Biochemist: The target is the FecR protein domain-containing protein from Flavobacteriaceae.
Target sequence, possibly one domain of it: MNKNIVILCLILCTACSKTMEINTNANFEAVVLPDGSQVYLNHDSTISYEEHFDPRTVSLSGEAFFIVVSDTSDFTVTTKHGTVKVLGTEFNVKTTSKQLAVDVKQGLVALKTEYETSKVKKGIKAIYKDGEQAVQHIKSNREYRKWIRSLKKEFRTLGNEVKPILNEIGSELEKAGEKIGNEFKN
Starting binder, a 67-residue minibinder: SEEKLKKVLIIVAKLRDSNQNIIAFQIWKALKQGRPILEQTLLSVKRFQTDEEIKQQLIDIIEEHNA

Folding the sequences together gives this model.
Amino acid sequence: MNKNIVILCLILCTACSKTMEINTNANFEAVVLPDGSQVYLNHDSTISYEEHFDPRTVSLSGEAFFIVVSDTSDFTVTTKHGTVKVLGTEFNVKTTSKQLAVDVKQGLVALKTEYETSKVKKGIKAIYKDGEQAVQHIKSNREYRKWIRSLKKEFRTLGNEVKPILNEIGSELEKAGEKIGNEFKN
Amino acid sequence: SEEKLKKVLIIVAKLRDSNQNIIAFQIWKALKQGRPILEQTLLSVKRFQTDEEIKQQLIDIIEEHNA
């Protein structure tokens, strides 16, 4: 038995990474990726990635809005119908059985399909329909804003629940500081 | 429970990082809905660059809720 083959197999096994998966079903999710990038997931969506996150790659089914941390390495979204590569961009990706759409809020996106690679600039929505050679480019309609508004409302609800706690915390910290100060004076 | 929810709100009031606030929001939402907190969320909390006491409080809340 060749010892080099055994050592190589052991090295490959220790390099394995756990696959993380999030499925939203009827819910919405806000996710922070290991590189600090933020992902907002619409209902009926699944995102997965390797835990070590190098390369920065996610697999997406459904719809997500990405806020990608700027870096020298690519950030890749893989879908059934193509790949989306960025370096530091805010953009929406929506997949169905028949389409892949990319709507760019900020930055530049490279969209690769079976037939072509095209660049998608800020303010442009690119639509690839399965089986069509050309990618359509239209003015961004920001359709993703509708469902993100509901998620933002949930964040506001949390903020409103925190406000009374801030007052309580401030009062308790003030009382603790006075007690400590009095004991040291004695 | 109401006690866990209050603990999360106290922690949110102390956090200053947008990403940490997103993770805290996930925890808060799951508690309110009675849903299990995802393993991804627990691993994200373990990566926090914040006070170790705050990090451990969140870990304890997650593990107790999912138990």
Every structure and outcome discussed here is computed, not measured. The first candidate is S18K + Q26A, both on the binder's helix 2. How does it compare with the start?

Structural biologist: It scores above the start and becomes the best design so far, so K18 and A26 are carried forward. The local contacts don't explain why. S18 hydrogen-bonded the target's Q38, whereas K18 only grazes Q38 and V69. Q26 lay against A30 and hydrogen-bonded its backbone; A26 keeps just a slight touch. Elsewhere, the binder's R16 gains a salt bridge with the target's E172. Nothing here separates the two replacements.

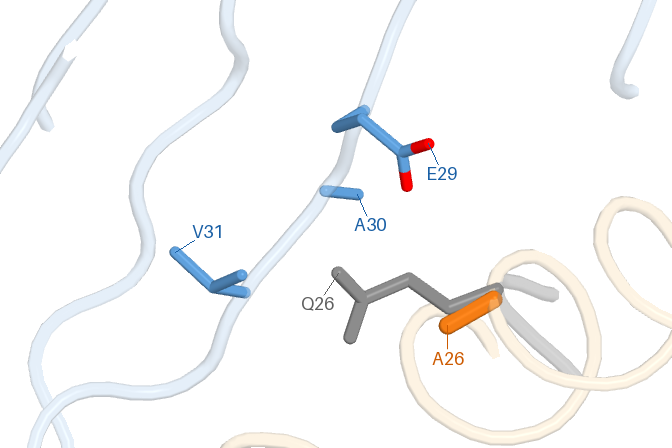
Q26A, with the old side chain in gray, the new one in orange, and the target's E29, A30 and V31 in blue. Dashes in these pictures mark polar contacts in a single prediction; the discussion ignores those that don't recur across predictions.

Biochemist: Next is Q40H + S44A, both on helix 3. What does that do?

Structural biologist: Predicted affinity neither rises nor falls, so the best design so far is unchanged. Q40 touched the target's M20 and I22 and hydrogen-bonded the backbone of E21. H40 loses that bond and rests on I22 and V31. S44 hydrogen-bonded the backbone of V32, which A44, with no polar side chain, merely grazes. Perhaps these polar contacts add little, though one replacement could be masking the other.

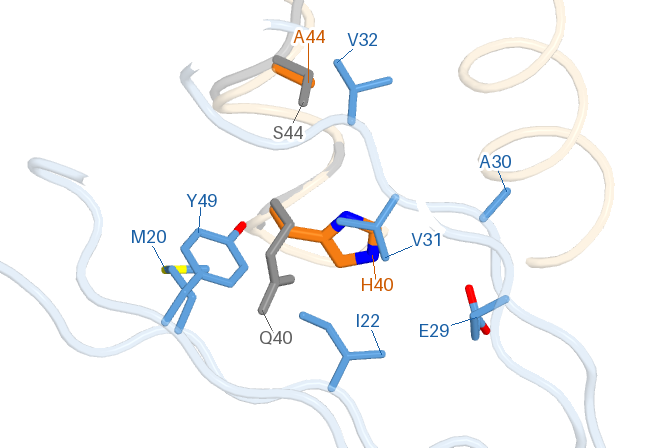
Q40H and S44A, beside the target's M20, I22, E29, A30, V31, V32 and Y49.

Biochemist: And W28Y + R47M, on helices 2 and 3?

Structural biologist: Predicted binding is far weaker, and neither replacement is kept. W28 lay across the target's T157, L158 and E161 and hydrogen-bonded E161; Y28 finds no steady contact. M47 still rests on P34 and adds V32, but gives up R47's hydrogen bond to the backbone of V32. The whole binder shifts as well. The smaller tyrosine may not fill tryptophan's place, but the pair can't be pulled apart.

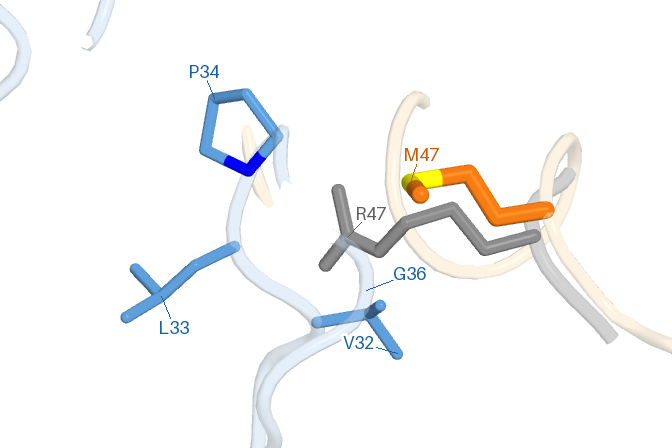
R47M near the target's V32, L33, P34 and G36, with the old binder laid onto the new pose.

Biochemist: The next candidate is N21R + Q40I, on helices 2 and 3.

Structural biologist: It scores far below the best design so far, which stands. N21 had touched I180 and hydrogen-bonded E183 and the backbone of K179, near the target's C-terminal end. R21 makes a salt bridge with E183 instead. I40 rests on I22, V31 and Y49, without Q40's hydrogen bond to E21. That lost bond is a poor explanation, since H40 lost it too at no clear cost. The binder shifts, and the contacts don't settle why.

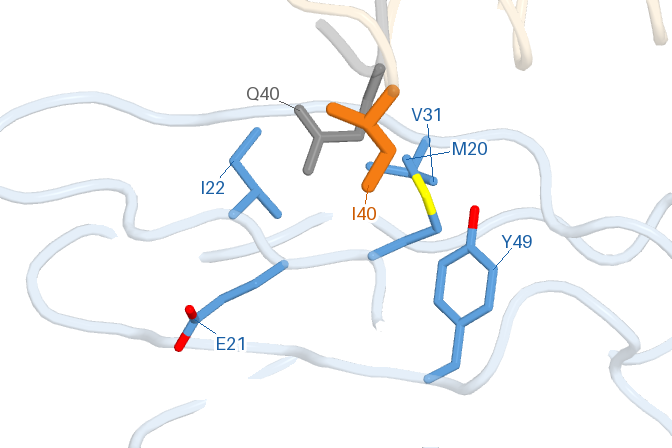
Q40I, with the target's M20, E21, I22, V31 and Y49.

Biochemist: Now three together: K4L + L9K on helix 1, and Q49M in a loop.

Structural biologist: Predicted affinity rises, making this the best design so far; L4, K9 and M49 are carried forward. L9 packed against the target's L158 and V162. K9 lies along E161 and V162 and forms a salt bridge with E161. That pairing of opposite charges is a likely reason for the gain, but not a proven one, as three replacements arrived together. Positions 4 and 49 have no steady target contact before or after.

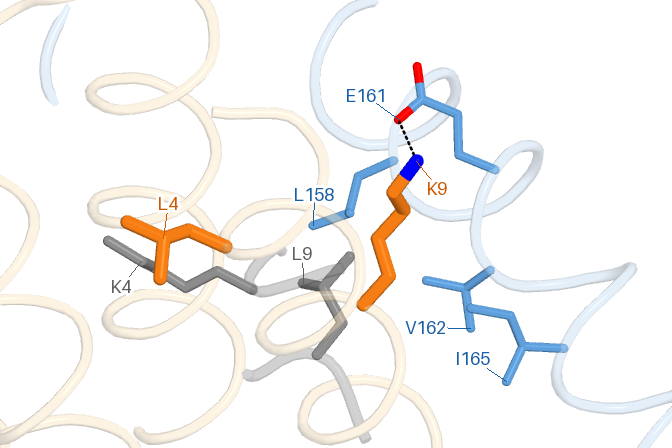
L9K and K4L, with the target's L158, E161, V162 and I165.

Biochemist: What about F25M + R47V, on helices 2 and 3?

Structural biologist: Far weaker predicted binding, so both are dropped. F25 sat among the target's A30, L151, E154, F155 and L158, while R47 touched P34. With the replacements, the model no longer settles on a way of docking, leaving no new contacts to trust. Methionine lacks phenylalanine's aromatic ring, which may matter in this largely hydrophobic patch, though V47 could share the blame.

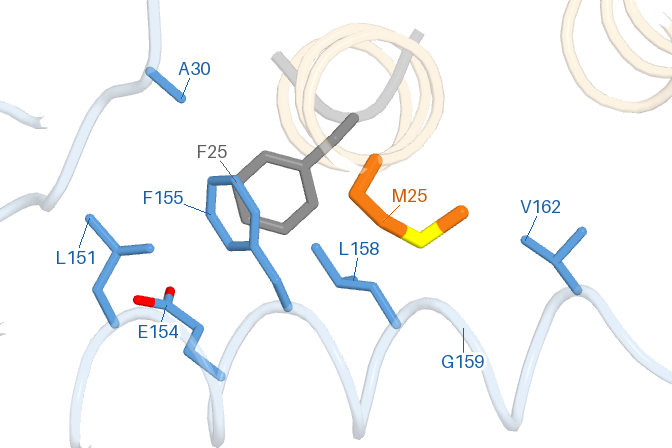
F25M, with the target's A30, L151, E154, F155, L158, G159 and V162.

Biochemist: Then W28A + F48I, again on helices 2 and 3?

Structural biologist: This one also scores far below the best design so far, which remains in place. A28 keeps only L158 out of W28's contacts with T157, L158 and E161. F48 covered the target's V32, L33, P34 and G36; I48 holds on to V32 alone. Both positions give up aromatic surface, a probable cause, but their shares can't be divided.

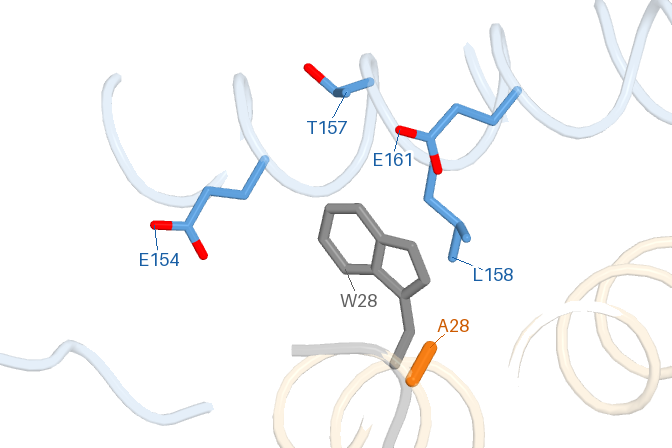
W28A, with the target's E154, T157, L158 and E161.

Biochemist: Next, K9F + A13V on helix 1, with R47M on helix 3.

Structural biologist: Predicted affinity falls a long way, and nothing is carried forward. Before, K9 paired with the target's E161 and touched V162, A13 met L166, and R47 met P34. The new model offers no dependable pose, so it can't show which of the three does the harm. M47 has now appeared in two much weaker candidates, each time in company.

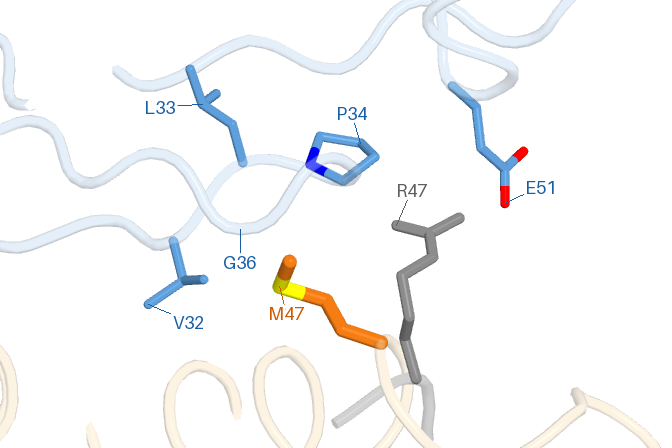
R47M near the target's V32, L33, P34, G36 and E51, with the variant laid onto the earlier design's pose.

Biochemist: How does A13I + Q33E + S44G do, with one replacement on each helix?

Structural biologist: It scores below the best design so far, plainly but not drastically, and is set aside. I13 actually gains contact, reaching the target's V162 and I165 as well as L166. Q33 hydrogen-bonded N27; E33 loses that bond and sits close to E154, so repulsion between like charges is a plausible reason. G44 has no steady contact, where S44 had only a slight one.

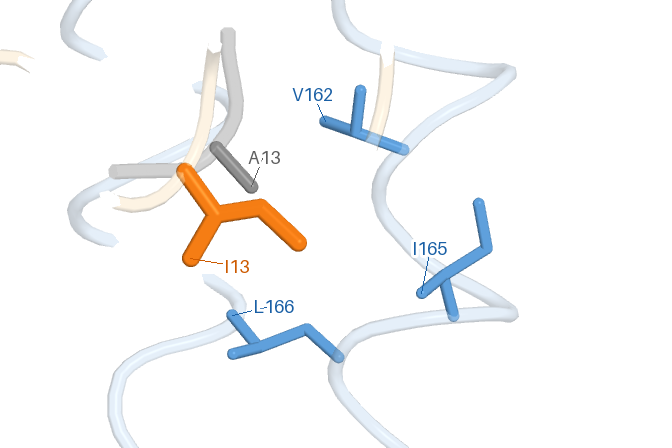
A13I, with the target's V162, I165 and L166.

Biochemist: And F25Q on helix 2 with R35K in the following loop?

Structural biologist: Predicted binding is much weaker, so F25 and R35 stay. F25 had its hydrophobic patch, and R35 touched the target's N27 and formed a salt bridge with E29. No reliable pose emerges for the pair. Because K35 keeps the positive charge, the polar Q25 is the likelier culprit, though that is only an inference.

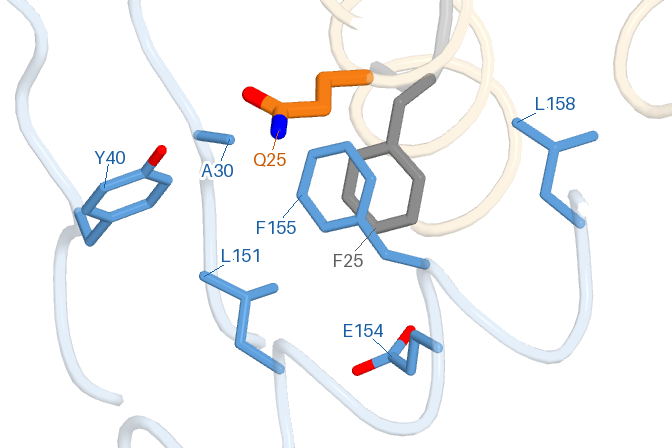
F25Q near the target's A30, Y40, L151, E154, F155 and L158, with the variant laid onto the earlier design's pose.

Biochemist: Try K9Y + K18S, on helices 1 and 2.

Structural biologist: It scores level with the best design so far, so K9 and K18 stay. Y9 gives up the salt bridge with the target's E161 but spreads over L158, E161, V162 and I165. S18 hydrogen-bonds Q38, which K18 only packed against. Tyrosine's broad ring may make up for the missing charge, even though W28 loses its contacts with E161.

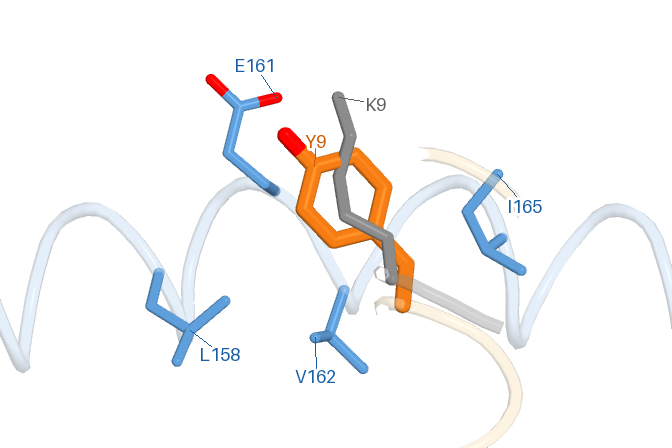
K9Y, with the target's L158, E161, V162 and I165.

Biochemist: Then L38K in the loop and R47H on helix 3?

Structural biologist: No real change in predicted affinity, and the best design so far stands. K38 still lies on the target's I22, as L38 did, perhaps through the carbon chain of lysine. H47 has no steady contact, so R47's touch on P34 appears to be worth little here.

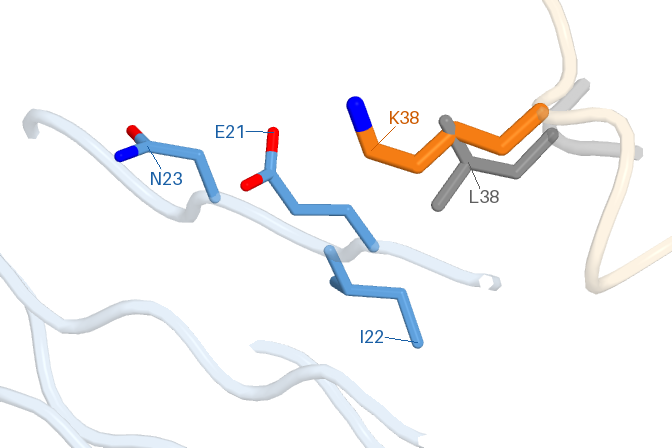
L38K, with the target's E21, I22 and N23.

Biochemist: What do Q20E + N21L, neighbors on helix 2, do?

Structural biologist: Predicted binding is about as strong as before, so neither is adopted. In the current best design, neither position has steady contact with the target, and the new side chains find none. A flat result fits that: the added negative charge and the added hydrophobic group both sit away from the interface.

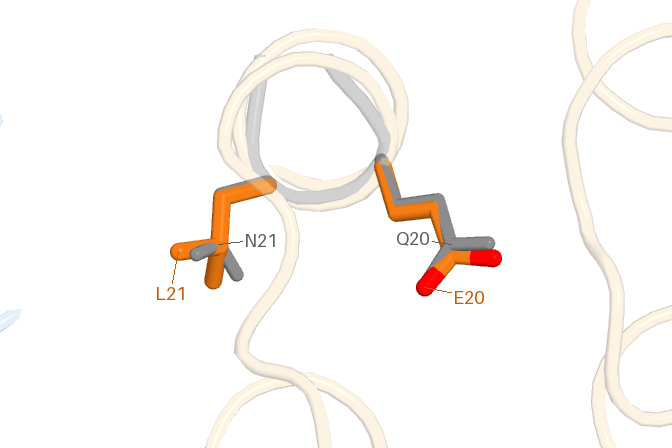
N21L and Q20E, with no target residue close enough to be drawn.

Biochemist: Now I10E on helix 1 with L38S in the loop.

Structural biologist: Another candidate level with the best design so far, which is kept. E10 still rests against the target's I165, as I10 did. S38 loses L38's contact with I22, probably because serine is so short. K29 gains a hydrogen bond to the backbone of F28, while F25 loses A30. Small gains and losses may be canceling out.

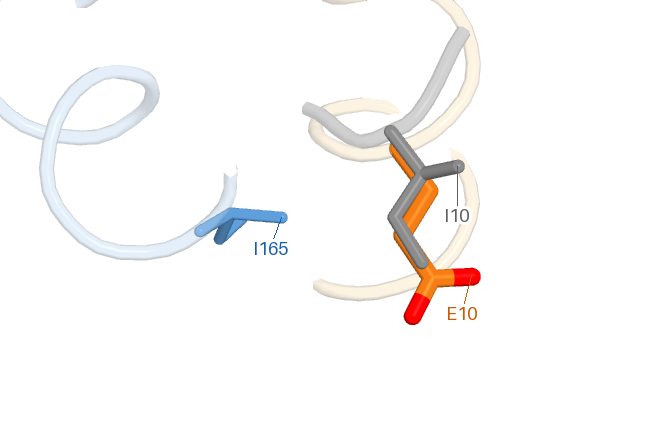
I10E, with the target's I165.

Biochemist: W28F + K29F puts two phenylalanines side by side on helix 2. The result?

Structural biologist: Predicted affinity falls sharply, and both are rejected. W28 had packed on T157, L158 and E161 and hydrogen-bonded E161, while K29 held a salt bridge with the target's E154. The model finds no convincing pose for the new pair. Phenylalanine can't replace either polar interaction, a reasonable explanation that leaves the two positions unseparated.

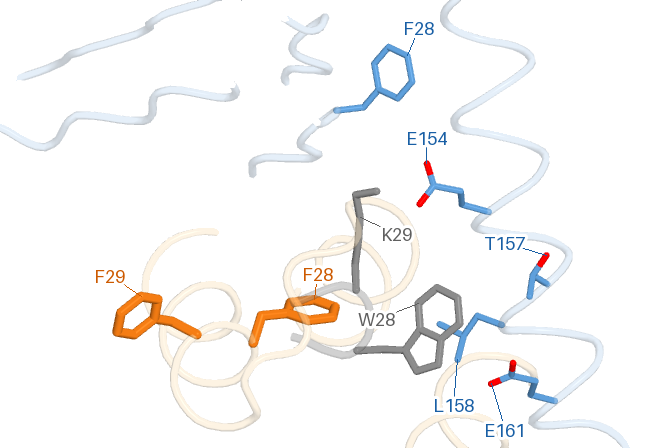
W28F and K29F near the target's F28, E154, T157, L158 and E161, with the variant laid onto the earlier design's pose.

Biochemist: And K9M + E39M, on helices 1 and 3?

Structural biologist: It scores far below the best design so far, which is retained. K9 paired with the target's E161, and E39 with the target's K18; uncharged methionine can do neither. The docking is again unresolved. Since Y9 managed without the first salt bridge, losing E39 may weigh more, but no candidate tests that alone.

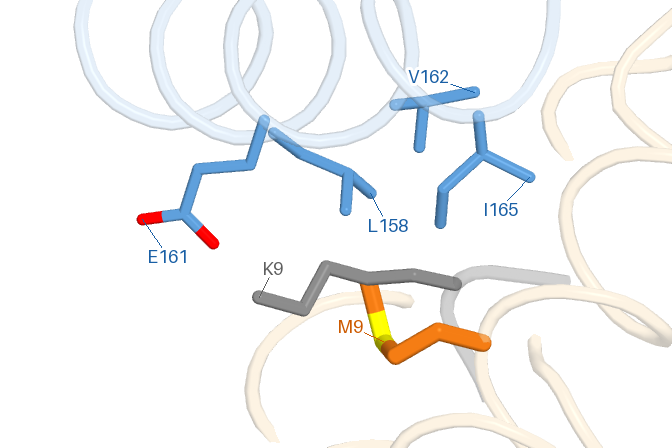
K9M near the target's L158, E161, V162 and I165, with the variant laid onto the earlier design's pose.

Biochemist: Next comes F25V + F48W, on helices 2 and 3.

Structural biologist: Predicted binding is weaker, by a clear margin rather than a huge one, so both phenylalanines remain. V25 keeps only F155 from F25's patch, consistent with its smaller side chain. W48 holds the target's V32, P34 and G36 and adds D35, but loses L33. The shrinkage at 25 is the more likely cause.

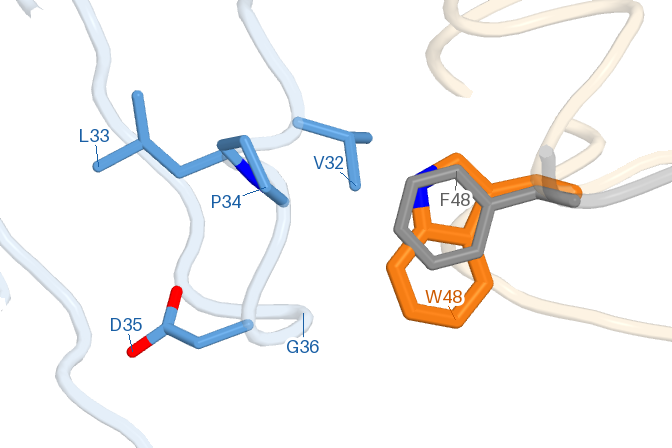
F48W, with the target's V32, L33, P34, D35 and G36.

Biochemist: What about N21L + A26Q on helix 2, the second restoring the starting residue?

Structural biologist: It scores above the best design so far and replaces it, carrying L21 and Q26 forward. Q26 again lies on the target's A30 and hydrogen-bonds its backbone, which A26 could not do through its side chain. L21 still has no steady contact. Q26 is the likelier source of the gain, since N21L made no difference alongside Q20E, but it wasn't tried alone.

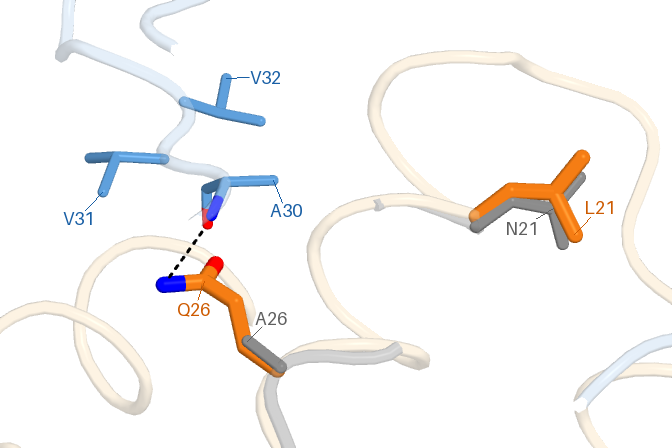
A26Q and N21L, with the target's A30, V31 and V32.

Biochemist: Which design is the overall best, and how far has it come?

Structural biologist: That last candidate is, and it scores far above the start. It differs by K4L, L9K, S18K, N21L and Q49M.
Final design: SEELLKKVKIIVAKLRDKNQLIIAFQIWKALKQGRPILEQTLLSVKRFMTDEEIKQQLIDIIEEHNA

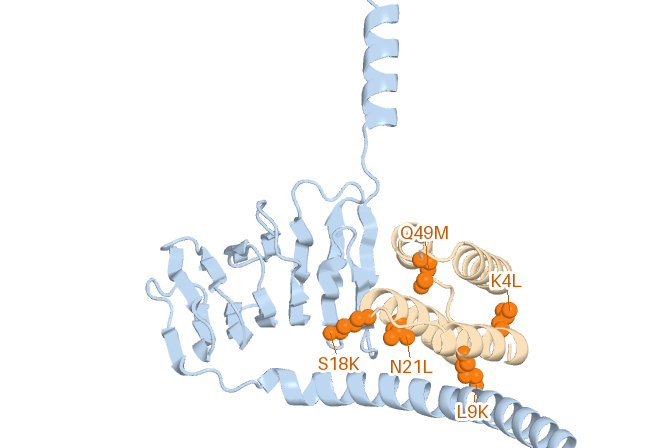
The whole final complex, with the target in pale blue, the binder in pale orange, and the side chains that differ from the start as orange spheres.

Biochemist: So what does this target want from a binder?

Structural biologist: The predictions favor a large aromatic core on helix 2. F25 faces the target's L151, F155 and L158, and methionine, glutamine and valine there all came with weaker predicted binding. W28 covers T157, L158 and E161, and tyrosine, phenylalanine and alanine all came with steep falls. Each had a partner replacement, so the pattern is suggestive, not proof.

Around that core, charges should complement the target: K29 toward E154, R35 toward E29, and E39 toward the target's K18. Position 9 suits lysine beside E161, and tyrosine scored level; phenylalanine and methionine appeared only in much weaker combinations. Q26 is favored for reaching A30's backbone, and F48 for covering V32 through G36, though its own value was never isolated.

Positions 10, 38 and 21 look more forgiving, but N21R came with a large fall. At 40, histidine held level where isoleucine, in that same weaker pair, did not. At 47, histidine was tolerated, while methionine and valine appeared only in much weaker company. What to avoid, on this evidence, is shrinking or polarizing the aromatic core, removing the charges that pair with the target, or placing a negative charge at 33, near E154.